Side-chain swaps in a nanobody against an HxlR-type protein

A glutamate sits in a loop just past the end of a helix, with an aspartate beside it adding a second negative charge. It belongs to our target, an HTH hxlR-type domain-containing protein from Actinomycetes.

The target sequence is: MGVGVQAGEPRRDRFHKDCPGWELYRHVANRWGVLILSALDEGPLRFHAVRDQVGGISEKVLSQNLRDLVRDGLLHREVEPSTPPKVTYSLTPLGDQLTARVRVLLEWVGANFDEVLAARRHHDG

The binder, a 115-residue nanobody, starts as: QLQLVESGGGLVQAGGSMRLSCAASRNALTYAKGWHRQAPGKQRELVAKIVNGKTDYADSVKGRFTISRDNTKNTVYLQMNSLKVEDTAVYYCAASAWFLKREYWGQGTQVTVSS

Backbone model:
Amino acid sequence: MGVGVQAGEPRRDRFHKDCPGWELYRHVANRWGVLILSALDEGPLRFHAVRDQVGGISEKVLSQNLRDLVRDGLLHREVEPSTPPKVTYSLTPLGDQLTARVRVLLEWVGANFDEVLAARRHHDG
Amino acid sequence: QLQLVESGGGLVQAGGSMRLSCAASRNALTYAKGWHRQAPGKQRELVAKIVNGKTDYADSVKGRFTISRDNTKNTVYLQMNSLKVEDTAVYYCAASAWFLKREYWGQGTQVTVSS
Repeated sequence: MGVGVQAGEPRRDRFHKDCPGWELYRHVANRWGVLILSALDEGPLRFHAVRDQVGGISEKVLSQNLRDLVRDGLLHREVEPSTPPKVTYSLTPLGDQLTARVRVLLEWVGANFDEVLAARRHHDG
Repeated sequence: QLQLVESGGGLVQAGGSMRLSCAASRNALTYAKGWHRQAPGKQRELVAKIVNGKTDYADSVKGRFTISRDNTKNTVYLQMNSLKVEDTAVYYCAASAWFLKREYWGQGTQVTVSS
């Protein structure tokens, strides 16, 4: 009876580092993920509109991040059949939920920036 | 989706005072909020700015105008004292987020200073 579960079958644990949650965390909690999600929080955008709002991101890096976020189910990629084809990105319902929390984080950073700098000066002085 | 609505404008005599209000439809306490104005035939100019509690003013209004905010009401104010006929303009509230290249503008409120 070779039905041992302890060795041959990985179990999905939300906090196990091999689970999809860890990959999701990395795609969102990086330099660009939160900014890309935030750029889409007011409606669909074309690739270059996302790039322009985020600022400072290369097309290669943006393309890679968009692909990952689409694969994670956070973004929807729509292709309108026209000449040339029109590609837009938008938040899925799941992406909307996450982006709302991301926005709170970014707003906290903006609101507390001077206090953080003051603390750094005290530490370094 | 963020909306800014100005209020408090109107007619006032030279030397008088007036307070403008700018209510935001949600928490927009990022890093930059400001008042701009546009007089007839002139370009829009920055009047006052508040970024992380630090204020900055156009030279033409220093000592007369004060920008402030009430974070609990998501509202920014412009207190205008010692008004001059030259202050006559449409006043606009503006906000920008630190994390995106995105700006928001109100519809404007008319301030008319009569001699």

All structures and binding effects here are predictions, not measurements, and could be mistaken. Numbering runs sequentially along each chain and follows no antibody scheme.

In the starting model, that glutamate, E42, meets the binder's Q1, R26, R102 and Y104. Of the three binding loops, CDR3 makes most of the contact, through W98 to R102. Each mutant is built from and compared with the best design so far, which we call the parent sequence.

Would T30F/W98F be a gain or a loss for binding? A predicted loss. In the parent sequence, T30 in CDR1 rests on target E107, while W98 lies against target L106, V109 and G110 and hydrogen-bonds to the L106 backbone. Phenylalanine adds bulk at the first position and cannot make that bond at the second. The mutant has no reliable modelled pose, so either swap could be responsible.

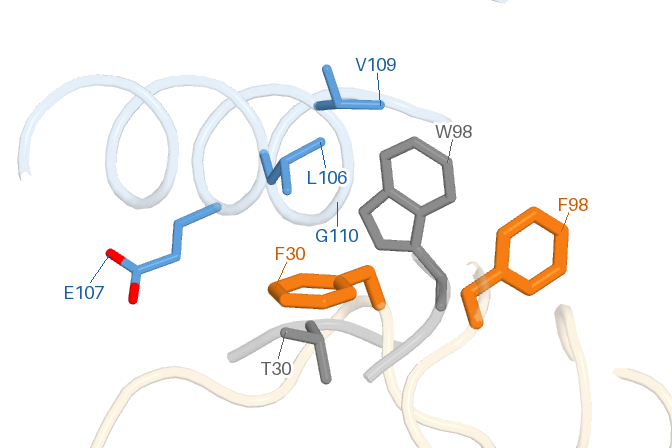
T30F/W98F is shown near target L106, E107, V109 and G110, with old side chains in gray, new ones in orange and target residues in blue. Only one of the repeated predictions is pictured each time, with dashes for its possible hydrogen bonds; the text goes by what most predictions agree on, which may be fewer bonds.

Does binding survive W98F/K101P intact? No, it is predicted to weaken sharply. The binder's K101 makes a backbone-to-backbone hydrogen bond with target Q53. Proline has no amide hydrogen and restricts the shape of a loop, so it may disrupt that pairing. This remains an inference, since W98 changes too and the complex cannot be modelled with confidence.

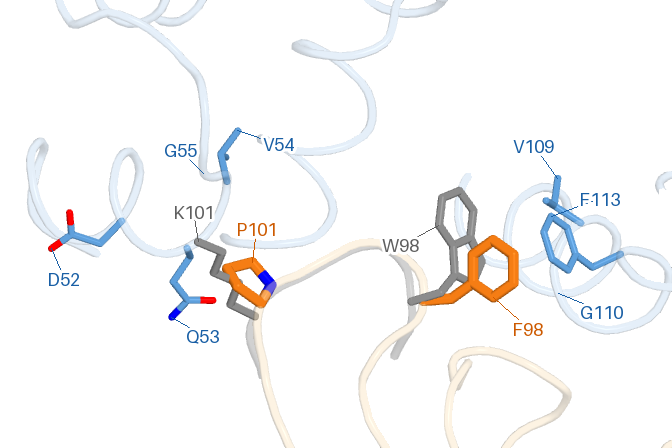
W98F/K101P is shown with target D52 to G55, V109, G110 and F113.

How does K54H/K101S compare with the parent sequence in affinity? The two are predicted to match closely, so the swaps are not kept. In CDR2, H54 gains a hydrogen bond to target D114, where lysine had no steady contact. S101 stops touching target G55 but keeps the backbone bond to Q53, which suggests that the long, charged side chain is dispensable there.

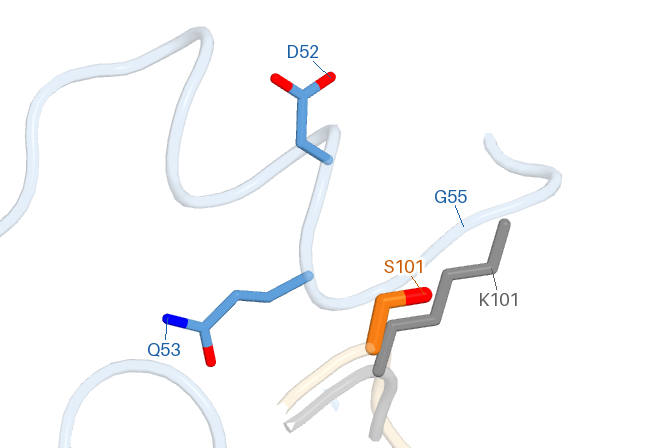
K101S is shown beside target D52, Q53 and G55.

Would L29T/K101Y be preferred over the parent sequence? No, neither is predicted to bind better. L29 in CDR1 only grazes target G110 and A111, and threonine finds no lasting contact. Y101 retains the backbone bond to target Q53 and adds contact with V54, without evident benefit. Binder position 101 seems to accept small or large side chains while its backbone stays paired.

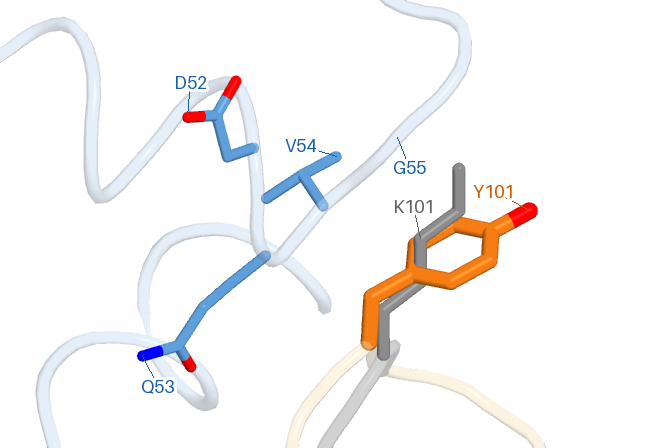
K101Y is shown beside target D52, Q53, V54 and G55.

Does L29K/R102E bring about stronger binding? No, predicted binding is far weaker. The binder's R102 forms salt bridges with target D41 and E42, and hydrogen-bonds to Q53 and the backbone of S38 and A39. Glutamate puts a negative charge beside two acids and cannot donate those bonds. That seems a likelier cause than the peripheral L29K, though there is no dependable pose to check.

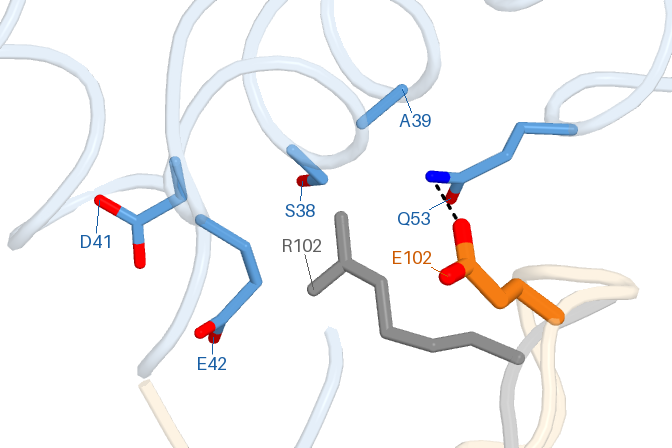
R102E is shown among target S38, A39, D41, E42 and Q53.

Is F99N/L100N a gain or a loss? A large loss, by prediction. In the parent sequence, F99 sits against target S38 and L106, and L100 against S38, A39 and Q53. Two polar asparagines probably make poor substitutes for this hydrophobic pair in the middle of CDR3. The mutant's placement is uncertain, and the two effects cannot be separated.

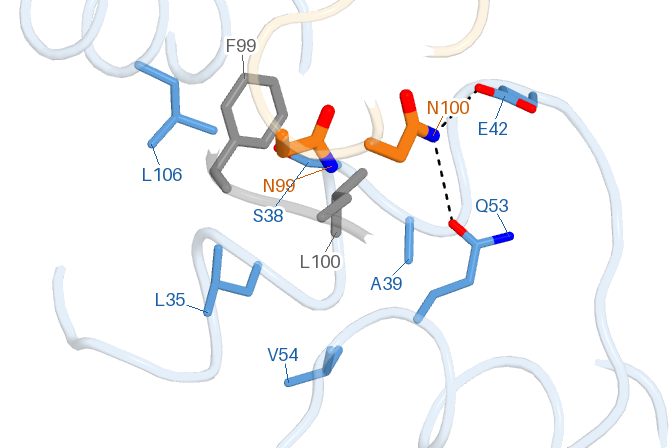
F99N/L100N is shown with target L35, S38, A39, Q53 and L106.

Does binding hold up under L100Q/R102F? No, it is expected to fall steeply. Glutamine brings a polar tip to the spot where leucine meets target A39, and phenylalanine offers no charge or hydrogen bonds to target D41 and E42. No trustworthy pose emerges, but both swaps look chemically mismatched to their surroundings.

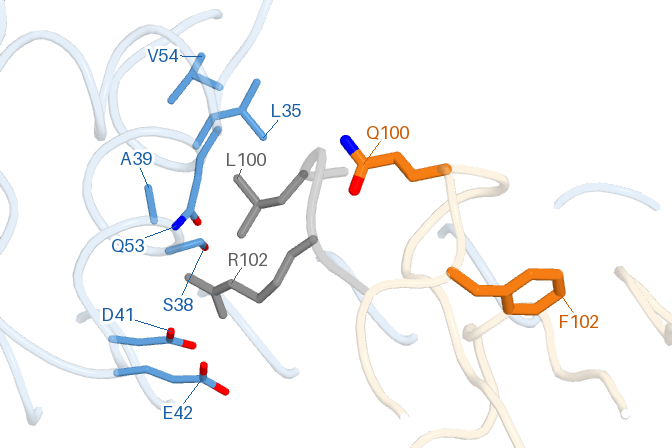
L100Q/R102F is laid onto the parent sequence's pose, near target S38, A39, D41, E42 and Q53.

Where does N27Y/R102L stand against the parent sequence? Its predicted affinity falls short. N27 in CDR1 only brushes target E107, so it has little contact to lose. Leucine at 102 keeps a hydrocarbon stalk but lacks the charged head that arginine presents to target D41 and E42. That plausibly explains the drop, although the bound arrangement is unresolved.

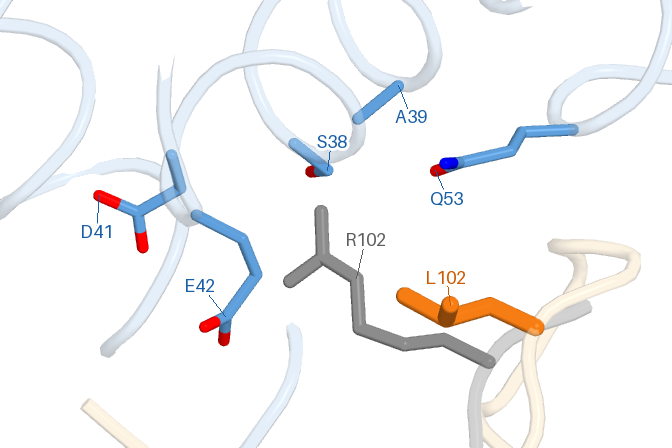
R102L is shown with target S38, A39, D41, E42 and Q53.

Would N52D/L100I be the better choice for engaging the target? No, the parent sequence is predicted to bind better. The binder's N52, in CDR2, lies at the fringe of target G110, F113 and D114, where a new acid might be repelled. Isoleucine at 100 stays hydrophobic but branches closer to the backbone, which may spoil the fit. Without a reliable pose, both explanations stay open.

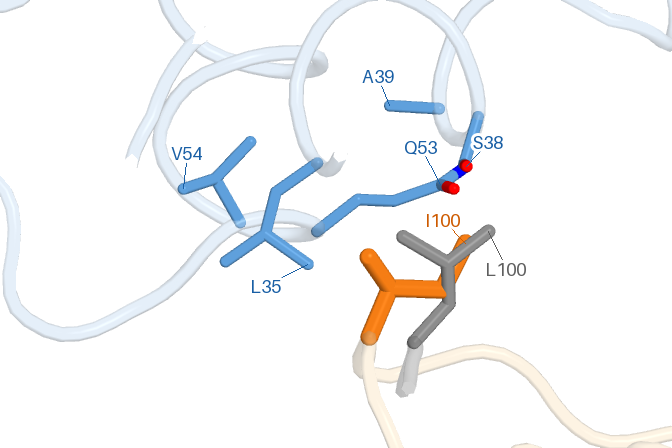
L100I is shown with target L35, S38, A39, Q53 and V54.

Does L29I/F99T strengthen binding? No, computed binding is about level, and the parent sequence stays. I29 makes no steady contact. T99 still touches target L106 and trades S38 for L35, perhaps using its methyl group against the two leucines. An aromatic ring at binder position 99 therefore appears optional.

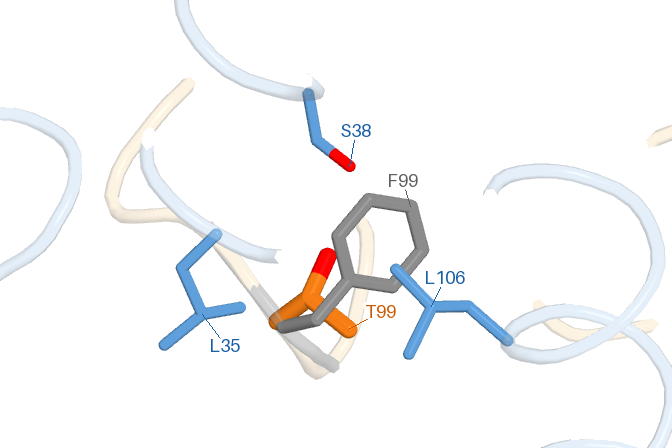
F99T is shown beside target L35, S38 and L106.

Would A97H/W98L count as a gain or a loss? A predicted gain, and this mutant becomes the parent sequence. The local contacts do not explain it: neither residue at 97 holds on to the target, and L98 gives up tryptophan's packing and hydrogen bond, merely skimming target G110.

Elsewhere, binder L29 now meets target E107, and binder N52 rests on G110 and bonds to the A111 backbone, while F99 leaves target S38. A smaller residue at 98 may let the other loops settle closer, but neither swap can be credited alone.

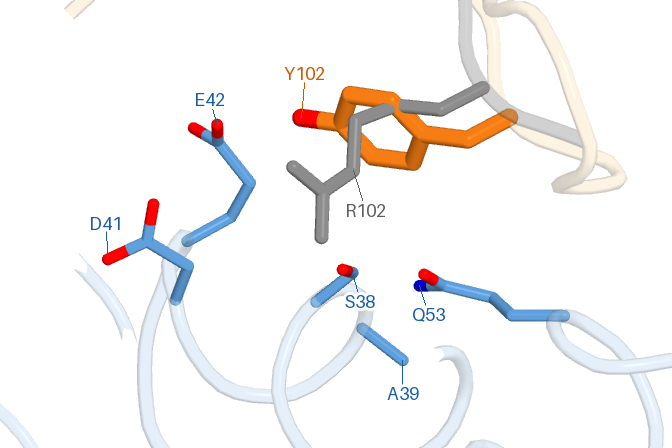

Correction aside, the order above needs care, so the mutant R26Y/R102Y is considered against the starting sequence, which it precedes in no other respect. Does binding survive R26Y/R102Y? No, it is predicted to be far weaker than at the start, and the swaps are not kept. Both binder arginines form salt bridges with target E42, and R102 also pairs with D41. Neutral tyrosines cannot replace those attractions, and no reliable pose results.



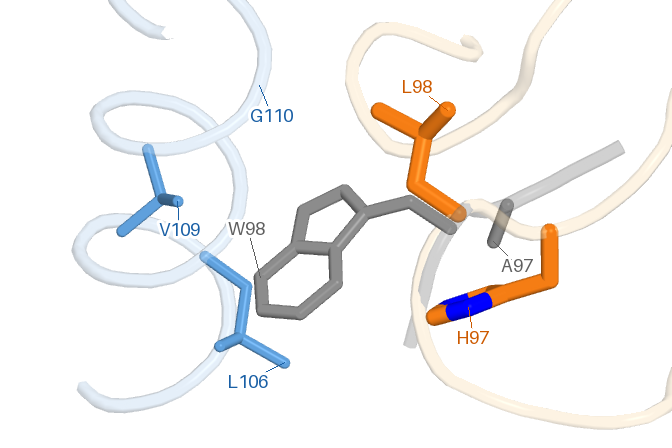
A97H/W98L is shown near target L106, V109 and G110.

How does F99H/R102N compare with the parent sequence, now carrying A97H/W98L? It falls far short in predicted affinity. H99 keeps phenylalanine's contacts with target L106 and V109, and adds L35 and a hydrogen bond to the L106 backbone. N102 still hydrogen-bonds to target E42 and Q53, but loses the salt bridges and the bonds to S38 and A39. A short neutral amide apparently cannot stand in for arginine's reach and charge.

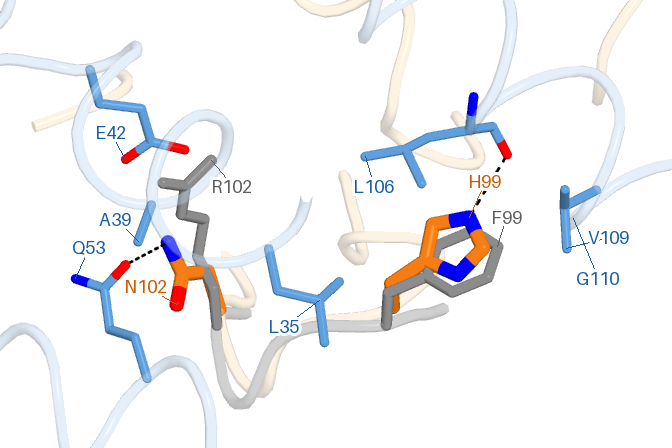
F99H/R102N is shown with target L35, E42, Q53, L106 and V109.

Would N52E/L100K be preferred? No, the parent sequence is expected to bind far better. Its L100 nestles among target L35, S38, A39 and Q53, where burying a lysine charge is probably costly. Glutamate at binder position 52 risks the bond to target A111 and brings an acid near D114. The mutant cannot be placed confidently enough to weigh these effects.

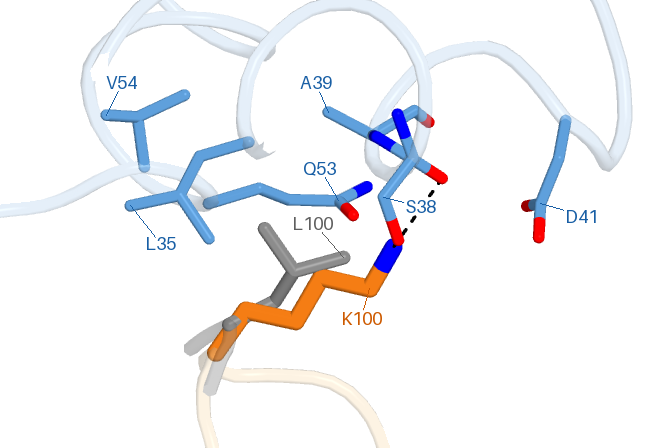
L100K is shown among target L35, S38, A39, D41 and Q53.

Does A28I/K54M bring about stronger binding? Yes, in the prediction, and both swaps are carried forward. Position 28 in CDR1 has no steady contact before or after. Where K54 hardly reached target D114, M54 lies against both F113 and D114, and methionine's flexible, nonpolar chain suits an aromatic neighbor. Binder V51 also joins F113, while binder N27 and N52 gain hydrogen bonds to target E107 and D114, respectively. The contacts point toward K54M, though I28 could help indirectly.

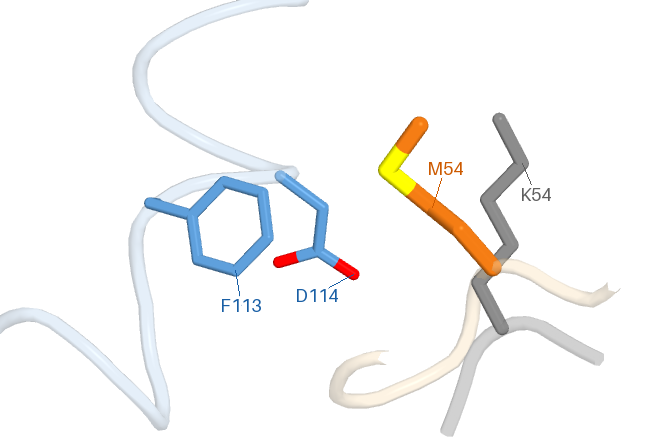
K54M is shown beside target F113 and D114.

Is M54Y/L100Q a gain or a loss? A large computed loss. Y54 gives up the packing on target F113 and scarcely reaches D114. Q100 hydrogen-bonds to the backbone of target L35 but no longer packs against that residue, and nearby binder R102 loses its salt bridge to D41. The new hydrogen bond seems poor compensation for nonpolar contact lost in two places.

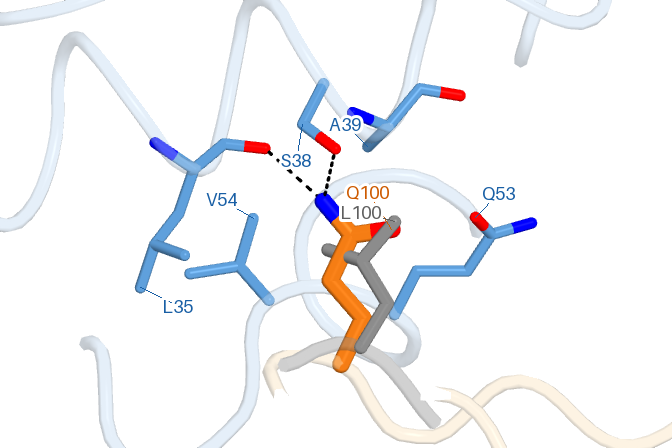
L100Q is shown with target L35, S38, A39, Q53 and V54.

Does binding come through F99M/R102H intact? No, it is predicted to weaken greatly. Methionine could in principle cover target L106 and V109 as phenylalanine does. Histidine, shorter than arginine and mostly uncharged, is ill equipped to pair with target D41 and E42. It is the likelier culprit, though no dependable structure confirms this.

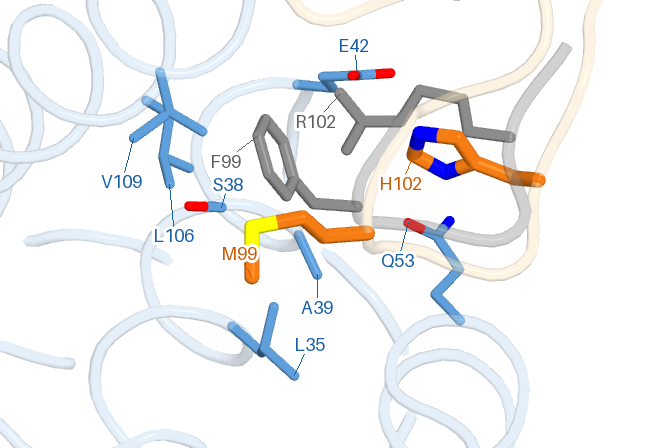
F99M/R102H is shown with target S38, A39, E42, Q53, L106 and V109.

How does F99Y/K101M measure up to the parent sequence? Its modelled affinity is lower. Y99 keeps target L106 but loses V109, while M101 preserves the backbone bond to target Q53 and adds contact with D52. Farther off, binder V51 leaves target F113 and binder N52 loses its hold on A111. The extra hydroxyl may fit poorly and shift the binder, but M101 cannot be ruled out.

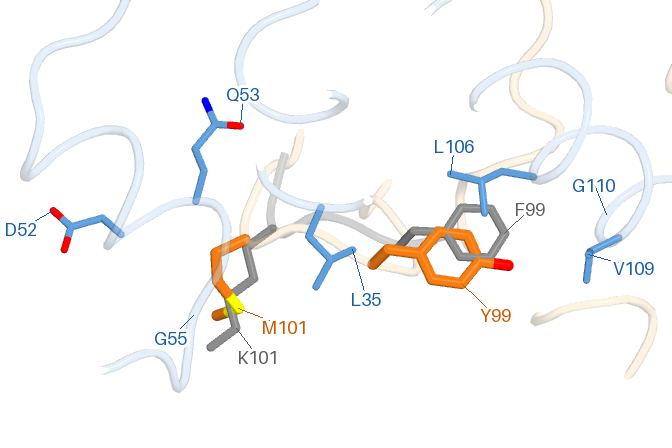
F99Y/K101M is shown with target D52, Q53, G55, L106 and V109.

Would N52G/Y104K be preferred over the parent sequence? Yes, it is predicted to bind better, and it takes over. At the end of CDR3, K104 replaces tyrosine's hydrogen bond to target E42 with a salt bridge, although binder R26 loses its own bridge to that acid. G52 gives up asparagine's bonds to target A111 and D114, but the backbone of binder G53 now bonds to D114, perhaps because glycine frees the loop to turn. Either swap, or both, may supply the gain.

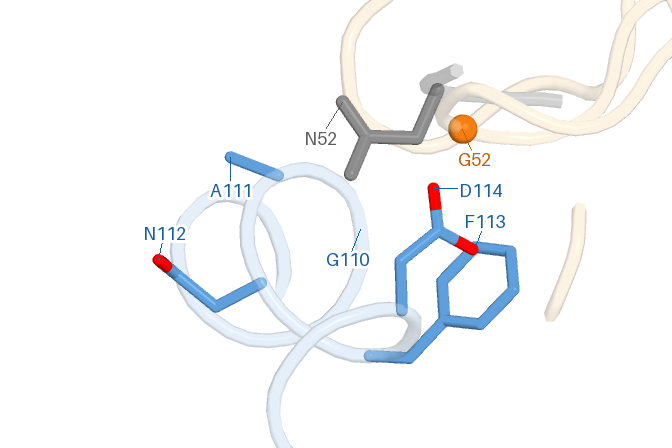
N52G is shown beside target G110, A111, N112, F113 and D114.

The best design overall carries A28I/N52G/K54M/A97H/W98L/Y104K. It is predicted to bind far better than the start, and its interface is modelled with confidence.

Its sequence is: QLQLVESGGGLVQAGGSMRLSCAASRNILTYAKGWHRQAPGKQRELVAKIVGGMTDYADSVKGRFTISRDNTKNTVYLQMNSLKVEDTAVYYCAASHLFLKREKWGQGTQVTVSS

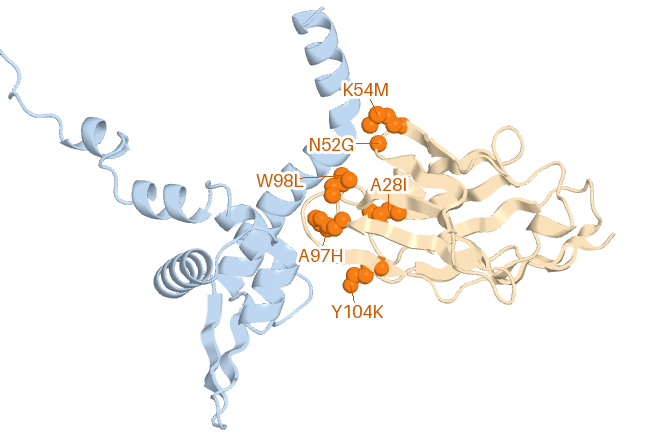
The whole final complex is shown with the target in pale blue, the binder in pale orange and the side chains that differ from the start as orange spheres.

So what does this target want? Above all, the predictions favor arginine at binder position 102, reaching target D41, E42, Q53 and the backbone of S38 and A39, and leucine at 100, tucked against target L35 and A39. Every mutant that changes either fares worse, albeit always alongside a second swap. A lysine at 104 also suits the acidic patch.

At binder position 101, the backbone bond to target Q53 seems to matter more than the side chain, with lysine, serine and tyrosine all tolerated. Position 99 covers target L106 with phenylalanine or threonine, and leucine at 98, paired with histidine at 97, is favored over the original tryptophan and alanine. In CDR2, the favored design has methionine at 54 against target F113 and glycine at 52 near D114.

The predictions argue against replacing R102, even with another hydrogen-bond donor, and against polar, charged or differently branched residues at 100. More tentatively, they disfavor proline at 101, phenylalanine at 98, tyrosine at 99 or 54, and an acid at binder position 52.